Researcher: How does a binder grip a site where glycines leave backbone exposed among histidines and hydrophobic side chains? The target is a NifB/NifX family molybdenum-iron cluster-binding protein from Methanomicrobiaceae.

Target sequence: MKIAVAKDENIVAEHFGHCHQYALFTVENNQIIEEKLLDAPEHAPGVIPKFLSENGANVVLAGGMGQGAISLFNEMGITVYLGVCGTIEEAIQKYIDGSLVSGQNVCDH

Starting minibinder, 82 residues: NSPEEEEEDAGMSVEELQERAWRLMERIDRLRERVRVSRELADRFYDLYDLWLVMGDWSKAMLREMIRRLREILREVERLAQ

In silico complex, binder last:
Amino acid sequence: MKIAVAKDENIVAEHFGHCHQYALFTVENNQIIEEKLLDAPEHAPGVIPKFLSENGANVVLAGGMGQGAISLFNEMGITVYLGVCGTIEEAIQKYIDGSLVSGQNVCDH
Amino acid sequence: NSPEEEEEDAGMSVEELQERAWRLMERIDRLRERVRVSRELADRFYDLYDLWLVMGDWSKAMLREMIRRLREILREVERLAQ
């Protein structure tokens, strides 16, 4: 299973569409077996689901995302966790532990 | 949209409309960094911005409606930046 985390330095990006990088985690048997840093793709219509699919991501973690985008990700079978705050390390560990709760579609900062 | 804007958009290809939507989003993004926009206005903008990044199958009609909404947002941001 592969999880993409919208990245702003060492924290989860506040807004999905404005991050410059993603941290891609490969998790097997509740263990991180690989971590890759990916640059966000060049801006183009519909580019993000293609980018995620090409990298095998099934899950996205971010602070916030627009309602239409949320709906489309769900239709594509990509699970979205929103309202995710704090460090990327904390976020991915909570996801693995099963304690990550998808919060409100904003990250308070 | 003004009548001139509607006529111009009606004559554009999908690719031309996609480029226009992006240019409007870029301009809105630059201007809103220089002013304080309401949460409501920011949410309207980001709904369109994120939809554009995620949706790959755009018809001309969908793009023209998106552009119309982006122009509305741009006018609101421009008034704040006056």
């Amino acid at each position: 299973m592969k999880i993409a985390v919208a990245k702003d330095e060492n924290i989860v990006a506040e807004h999905f569409g404005h991050c410059h990088q993603y941290a891609l985690f490969t998790v097997e048997n509740n263990q991180i077996i690989e971590e890759k840093l990916l640059d966000a793709p060049e801006h183009a219509p519909g580019v993000i689901p293609k980018f995620l699919s090409e990298n095998g991501a099934n899950v996205v973690l971010a602070g916030g995302m627009g309602q239409g985008a949320i709906s489309l990700f769900n239709e594509m079978g990509i699970t979205v966790y929103l309202g995710v705050c704090g460090t990327i390390e904390e976020a991915i560990q909570k996801y693995i532990d099963g304690s990550l709760v998808s919060g409100q579609n904003v990250c308070d900062h | 949209n003004s009548p001139e804007e509607e006529e111009e958009d009606a004559g554009m290809s999908v690719e031309e409309l996609q480029e226009r939507a992006w240019r409007l989003m870029e301009r809105i993004d630059r201007l809103r960094e220089r002013v304080r926009v309401s949460r409501e206005l920011a949410d309207r903008f980001y709904d369109l911005y994120d939809l554009w990044l995620v949706m790959g199958d755009w018809s001309k009609a969908m793009l023209r409606e998106m552009i119309r909404r982006l122009r509305e947002i741009l006018r609101e941001v421009e008034r704040l930046a006056q």

Modeller: Backbone needs hydrogen-bond partners, and hydrophobic surfaces need a matching shape. The binder's third helix supplies most of the contacts, with help from its second. All structures and binding effects here come from computation rather than experiment.

Researcher: In the binder's third helix, Asp47 hydrogen-bonds to the backbone of target Gln67. How does D47E affect the thermodynamic favourability of binding?

Modeller: It is predicted to go up. Glu47 keeps that bond, adds one to the backbone of target Gly68, and rests against Gly66 and Gln67. The extra methylene probably brings the carboxylate within better reach. This variant becomes the parent sequence.

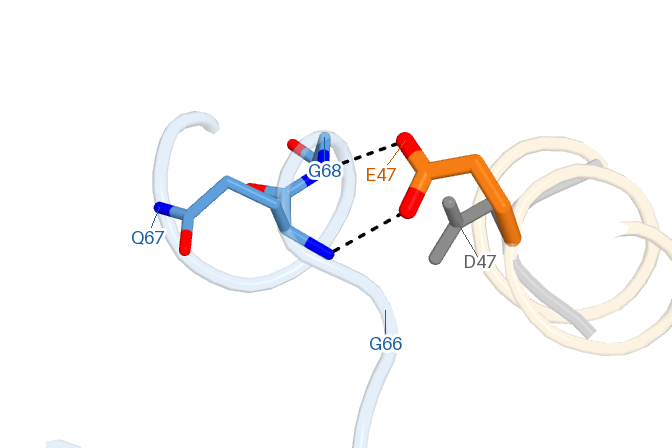
D47E beside target Gly66, Gln67 and Gly68, with the old side chain gray, the new one orange and the target blue. Only one of the repeated predictions is pictured each time, with dashes for its possible hydrogen bonds; the text follows the consensus of the predictions, so the two can differ.

Researcher: Next come D50E, L51M and G56E together. Binder Asp50 hydrogen-bonds to target His15 and the Gly66 backbone, Leu51 touches target Gly68, and loop residue Gly56 grazes target Pro45 and Gly46. What is the predicted consequence?

Modeller: Decline, and a large one. No reliable binding arrangement emerges, and the blame cannot be assigned to one mutation.

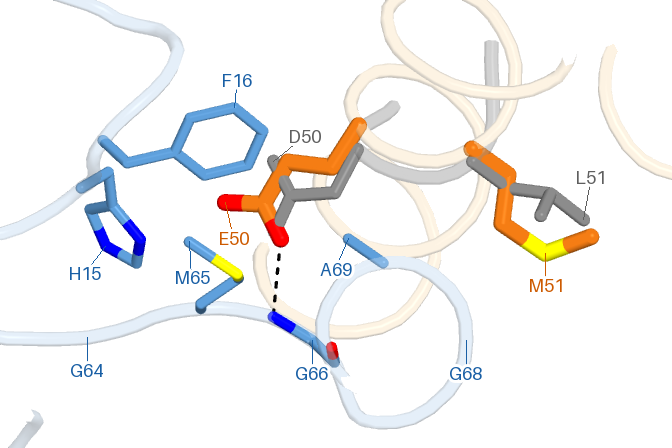
D50E and L51M near target His15, Phe16, Gly66 and Gly68.

Researcher: Met55, in the binder's loop, touches target Leu72 and makes a backbone-to-backbone hydrogen bond with Gly46. What happens to binding with M55Q?

Modeller: It likely stays put. Gln55 keeps both modelled contacts, suggesting that methionine's hydrophobicity matters little here. The parent sequence is unchanged.

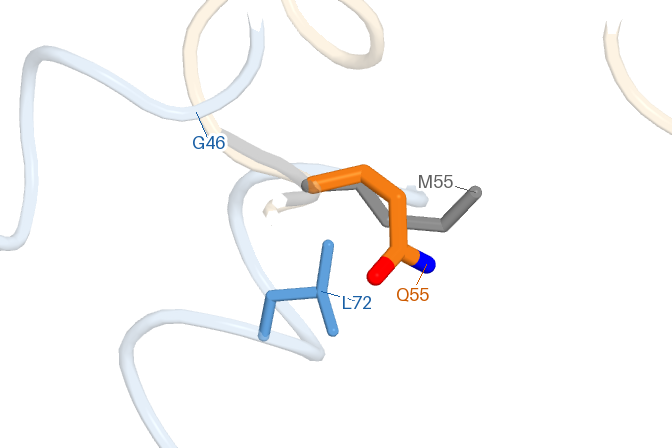
M55Q with target Gly46 and Leu72.

Researcher: Binder Tyr49 contacts target Gly17, His18 and His43, and Val54 nestles among target Phe16, Pro49, Ala69, Leu72 and Phe73. How does favourability respond to Y49H and V54Y, with D50M replacing the hydrogen-bonding aspartate?

Modeller: It is predicted to drop sharply, leaving no dependable model of the complex. Methionine cannot reproduce a carboxylate's bonds, and tyrosine may overfill the pocket, but these effects are not separated.

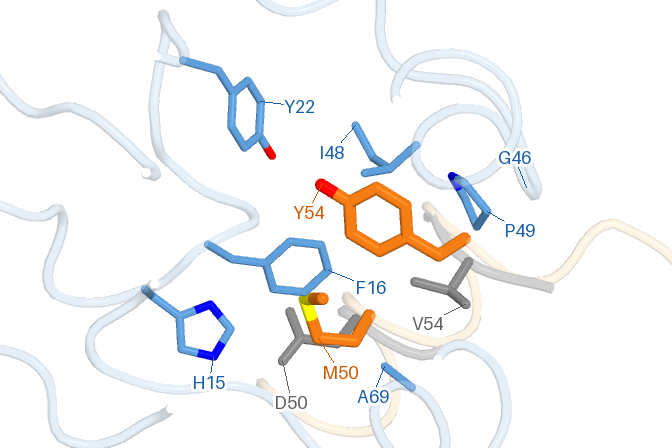
V54Y and D50M laid onto the parent's pose, near target His15, Phe16, Pro49 and Ala69.

Researcher: How would you sum up D50S alone, given that binder Asp50 bonds to target His15 and Gly66 and touches Phe16?

Modeller: A predicted decline. Ser50 retains the Gly66 backbone bond and the Phe16 contact but loses His15. A short, neutral hydroxyl probably cannot bridge as many partners as the carboxylate.

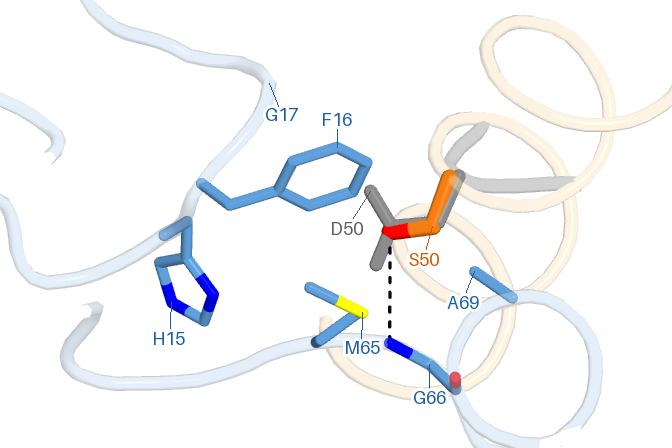
D50S among target His15, Phe16, Gly17 and Gly66.

Researcher: Binder Trp52 lies against target Ala44 and Pro45, and Leu53 against target Gly17, His43 and Ile48. Both bond to target backbone, just before the pocket-filling Val54. What happens with W52Y, L53F and V54K?

Modeller: Binding likely falls steeply, and the model finds no convincing placement. Burying lysine's charge in a hydrophobic pocket is a plausible cause, though either aromatic replacement could contribute.

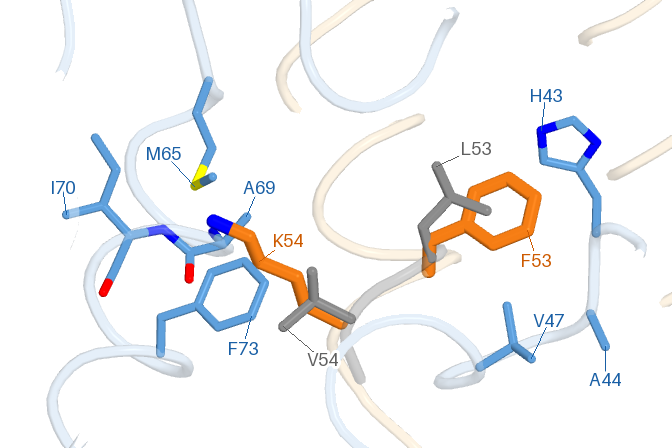
L53F and V54K laid onto the parent's pose, near target His43, Val47, Ala69 and Phe73.

Researcher: Binder Pro3, in the first helix, and Leu48, in the third, have no steady target contacts, while Glu47 bonds to target Gln67 and Gly68. How do P3A, E47D and L48P affect favourability?

Modeller: It goes down in the prediction. Asp47 only brushes target Gly66 and Gln67, and binder Leu53 loses target Ile48. Undoing the earlier gain probably costs something, and proline may also distort the helix.

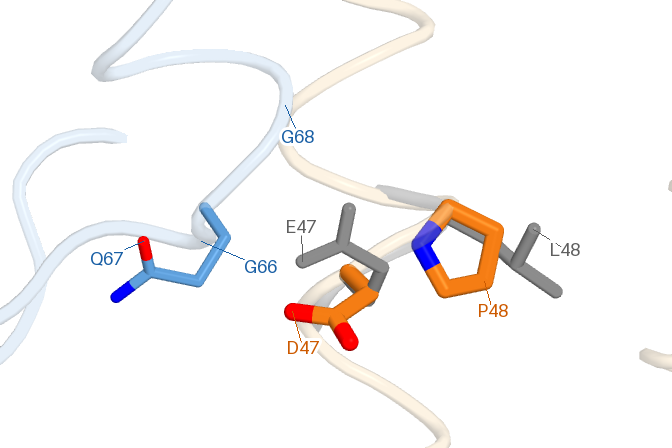
E47D and L48P near target Gly66, Gln67 and Gly68.

Researcher: M55A trims the binder side chain that touches target Leu72. The predicted consequence?

Modeller: None. Ala55 loses Leu72 but keeps its backbone bond to target Gly46, so the side-chain contact appears dispensable. The parent sequence keeps Met55.

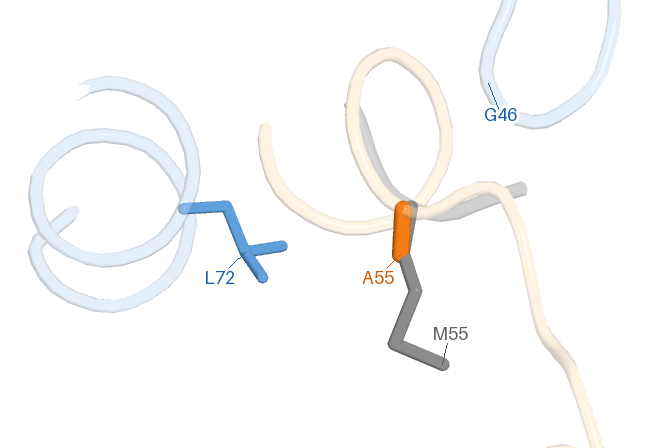
M55A beside target Gly46 and Leu72.

Researcher: Gln18, in the binder's second helix, leans on target Pro45. What happens with Q18A?

Modeller: Binding likely goes up, by a wide margin. Ala18 still touches Pro45, and binder Glu19 gains a hydrogen bond to target His43, which Leu53 no longer touches. A small, helix-favouring residue may let this helix settle more comfortably, although the contacts only partly explain so large a gain. This is the new parent sequence.

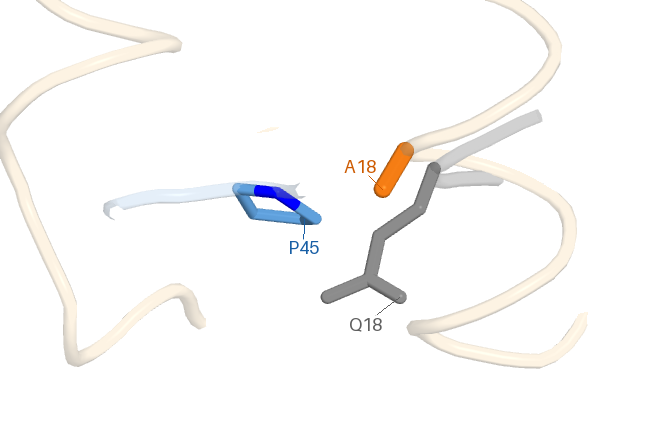
Q18A against target Pro45.

Researcher: Binder Asp29, also in the second helix, hydrogen-bonds to target His18. Tyr49 rests on target Gly17 and His18, and Met55 on target Leu72. How do D29E, Y49K and M55D together affect favourability?

Modeller: It is predicted to rise. Glu29 keeps the His18 bond, Lys49 bonds to the Gly17 backbone, and Asp55 retains methionine's contacts. Binder Tyr46 also gains a bond to target His18, and Asp50 one to the Gly17 backbone. This richer polar network may explain the gain, but no single mutation can be credited. All three enter the parent sequence.

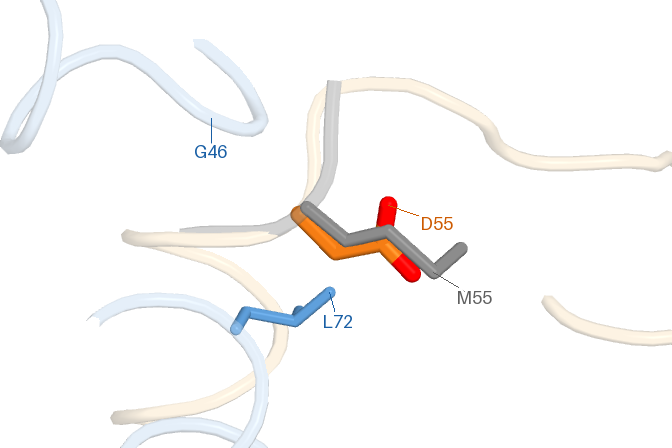
M55D with target Gly46 and Leu72.

Researcher: Tyr46, in the binder's third helix, covers target His15, Gly17 and His18 and hydrogen-bonds to His18. Your brief verdict on Y46L?

Modeller: A large predicted decline. The binder shifts, and Leu46 touches target Cys107 instead. Binder Glu29 loses its bond to target His18, and Glu47 its bond to target Gln67. Tyrosine's flat ring and hydroxyl seem to hold the wider interface in register.

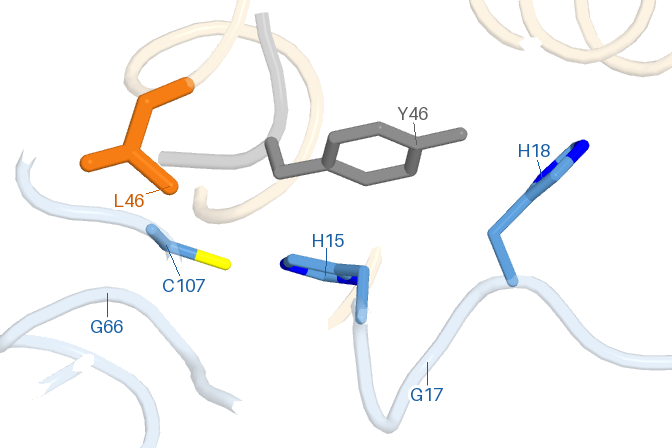
Y46L with target His15, Gly17, His18 and Cys107.

Researcher: Binder Asp50 now touches target Phe16 and Met65 and bonds to the backbone of Gly17 and Gly66. What happens with D50N?

Modeller: Binding likely drops heavily, with no trustworthy arrangement of the complex. Asparagine is similar in size, but it removes the charge and swaps an acceptor oxygen for a donor group. Together with the serine result, that suggests this spot wants a carboxylate.

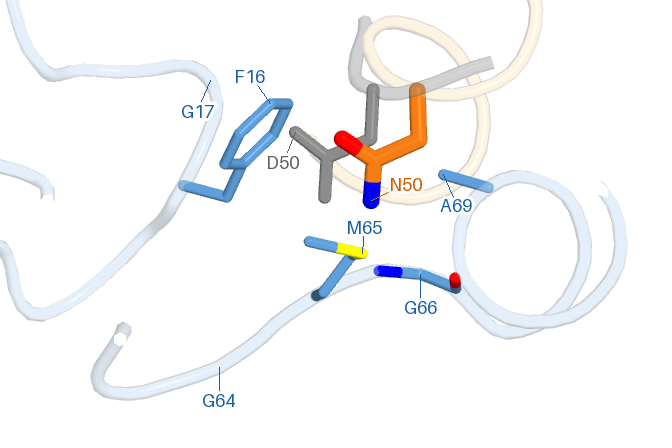
D50N laid onto the parent's pose, near target Phe16, Gly17, Met65 and Gly66.

Researcher: How does V54L affect favourability? That binder valine occupies the pocket formed by target Phe16, Pro49, Ala69, Leu72 and Phe73.

Modeller: It is predicted to fall a long way. Leu54 keeps those neighbours and adds target Ile48, while binder Asp50 loses target Met65 and Asp55 loses Leu72. The pocket may be too snug for leucine, so the added contact could reflect crowding.

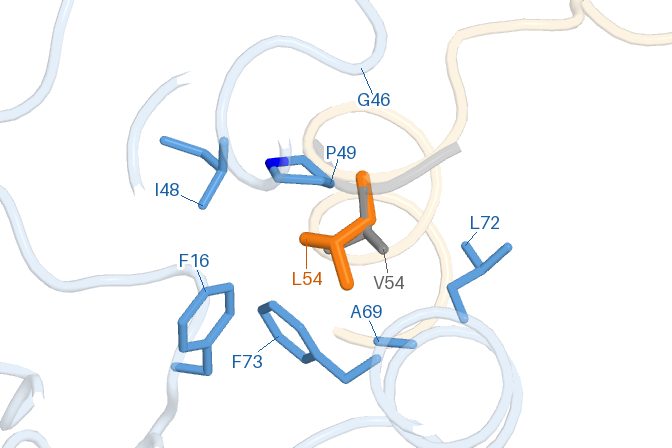
V54L among target Phe16, Ile48, Pro49, Ala69, Leu72 and Phe73.

Researcher: Binder Glu47 touches target Gly66 and bonds to the Gln67 and Gly68 backbone. How would you describe E47K?

Modeller: A steep predicted decline. Lys47 makes no lasting target contact. Those target residues begin a helix, where free backbone NH groups typically welcome a negative charge, so lysine is probably a chemical mismatch.

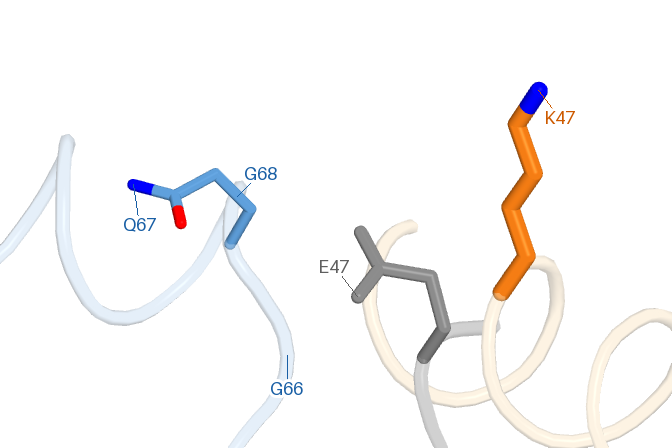
E47K near target Gly66, Gln67 and Gly68.

Researcher: Binder Asp55 touches target Leu72 and bonds through its backbone to Gly46. What happens with D55M?

Modeller: Binding likely stays put, and both modelled contacts persist. That suggests the earlier triple variant owed its gain to D29E, Y49K or both. Asp55 stays in the parent sequence.

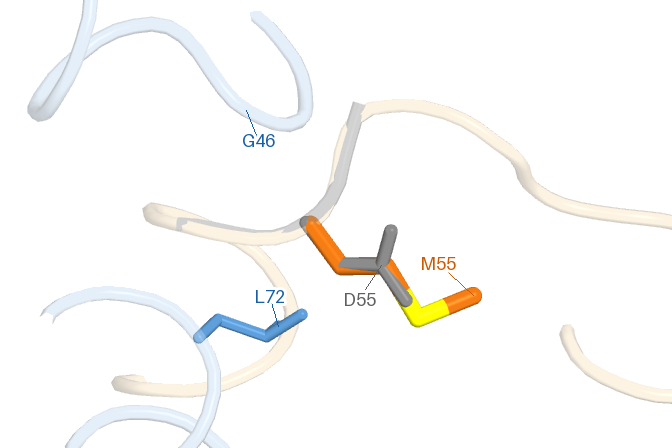
D55M beside target Gly46 and Leu72.

Researcher: Arg39, in the binder's third helix, touches target Val106. How does R39F affect favourability?

Modeller: It is essentially unaffected in the prediction. Phe39 finds no stable target contact, so the Val106 contact appears to add little. Arg39 is retained.

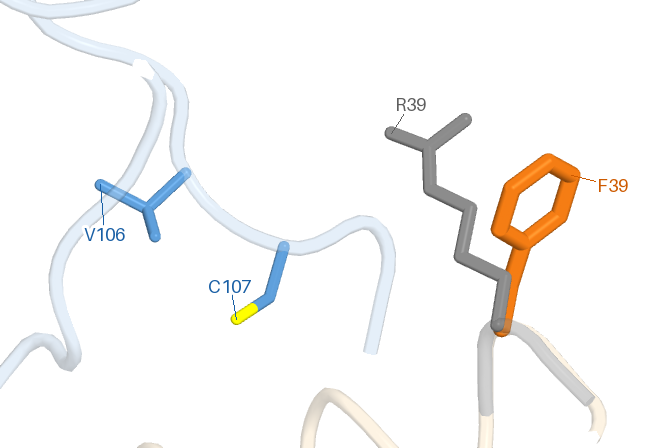
R39F near target Val106 and Cys107.

Researcher: Which design comes out best overall?

Modeller: The one carrying Q18A, D29E, D47E, Y49K and M55D. Its modelled interface is confident, and it is predicted to bind far better than the starting design.

Final sequence: NSPEEEEEDAGMSVEELAERAWRLMERIERLRERVRVSRELADRFYELKDLWLVDGDWSKAMLREMIRRLREILREVERLAQ

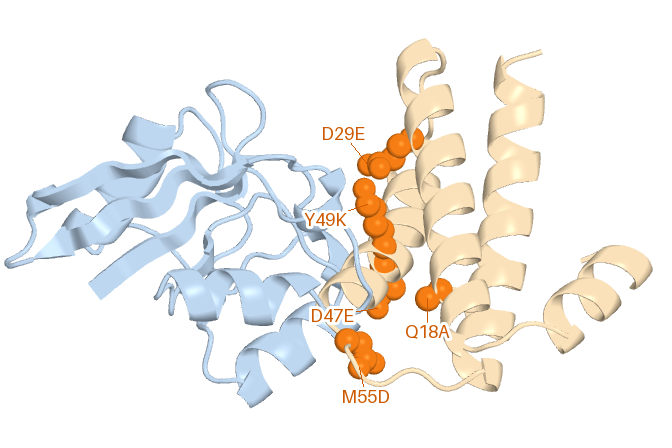
The whole final complex, with the target pale blue, the binder pale orange and side chains that differ from the start as orange spheres.

Researcher: So what does this target want from a binder?

Modeller: The predictions favour a closely fitted third helix. Binder Tyr46 supplies a ring and hydroxyl at target His18, Glu47 an acid long enough to reach the Gln67 and Gly68 backbone, and Asp50 a carboxylate between target Gly17 and Gly66. Val54 offers a compact hydrophobic side chain to the pocket by target Phe16 and Phe73. Binder Trp52 and Leu53 add packing and backbone bonds, though neither is varied alone.

On the binder's second helix, the predictions prefer a small alanine at 18, facing target Pro45. Glu29 and Lys49 are supported only in combination, while position 55 accepts varied side chains and 39 tolerates phenylalanine. The predictions argue against leucine at 46, a positive charge at 47, a neutral residue at 50 and extra bulk at 54.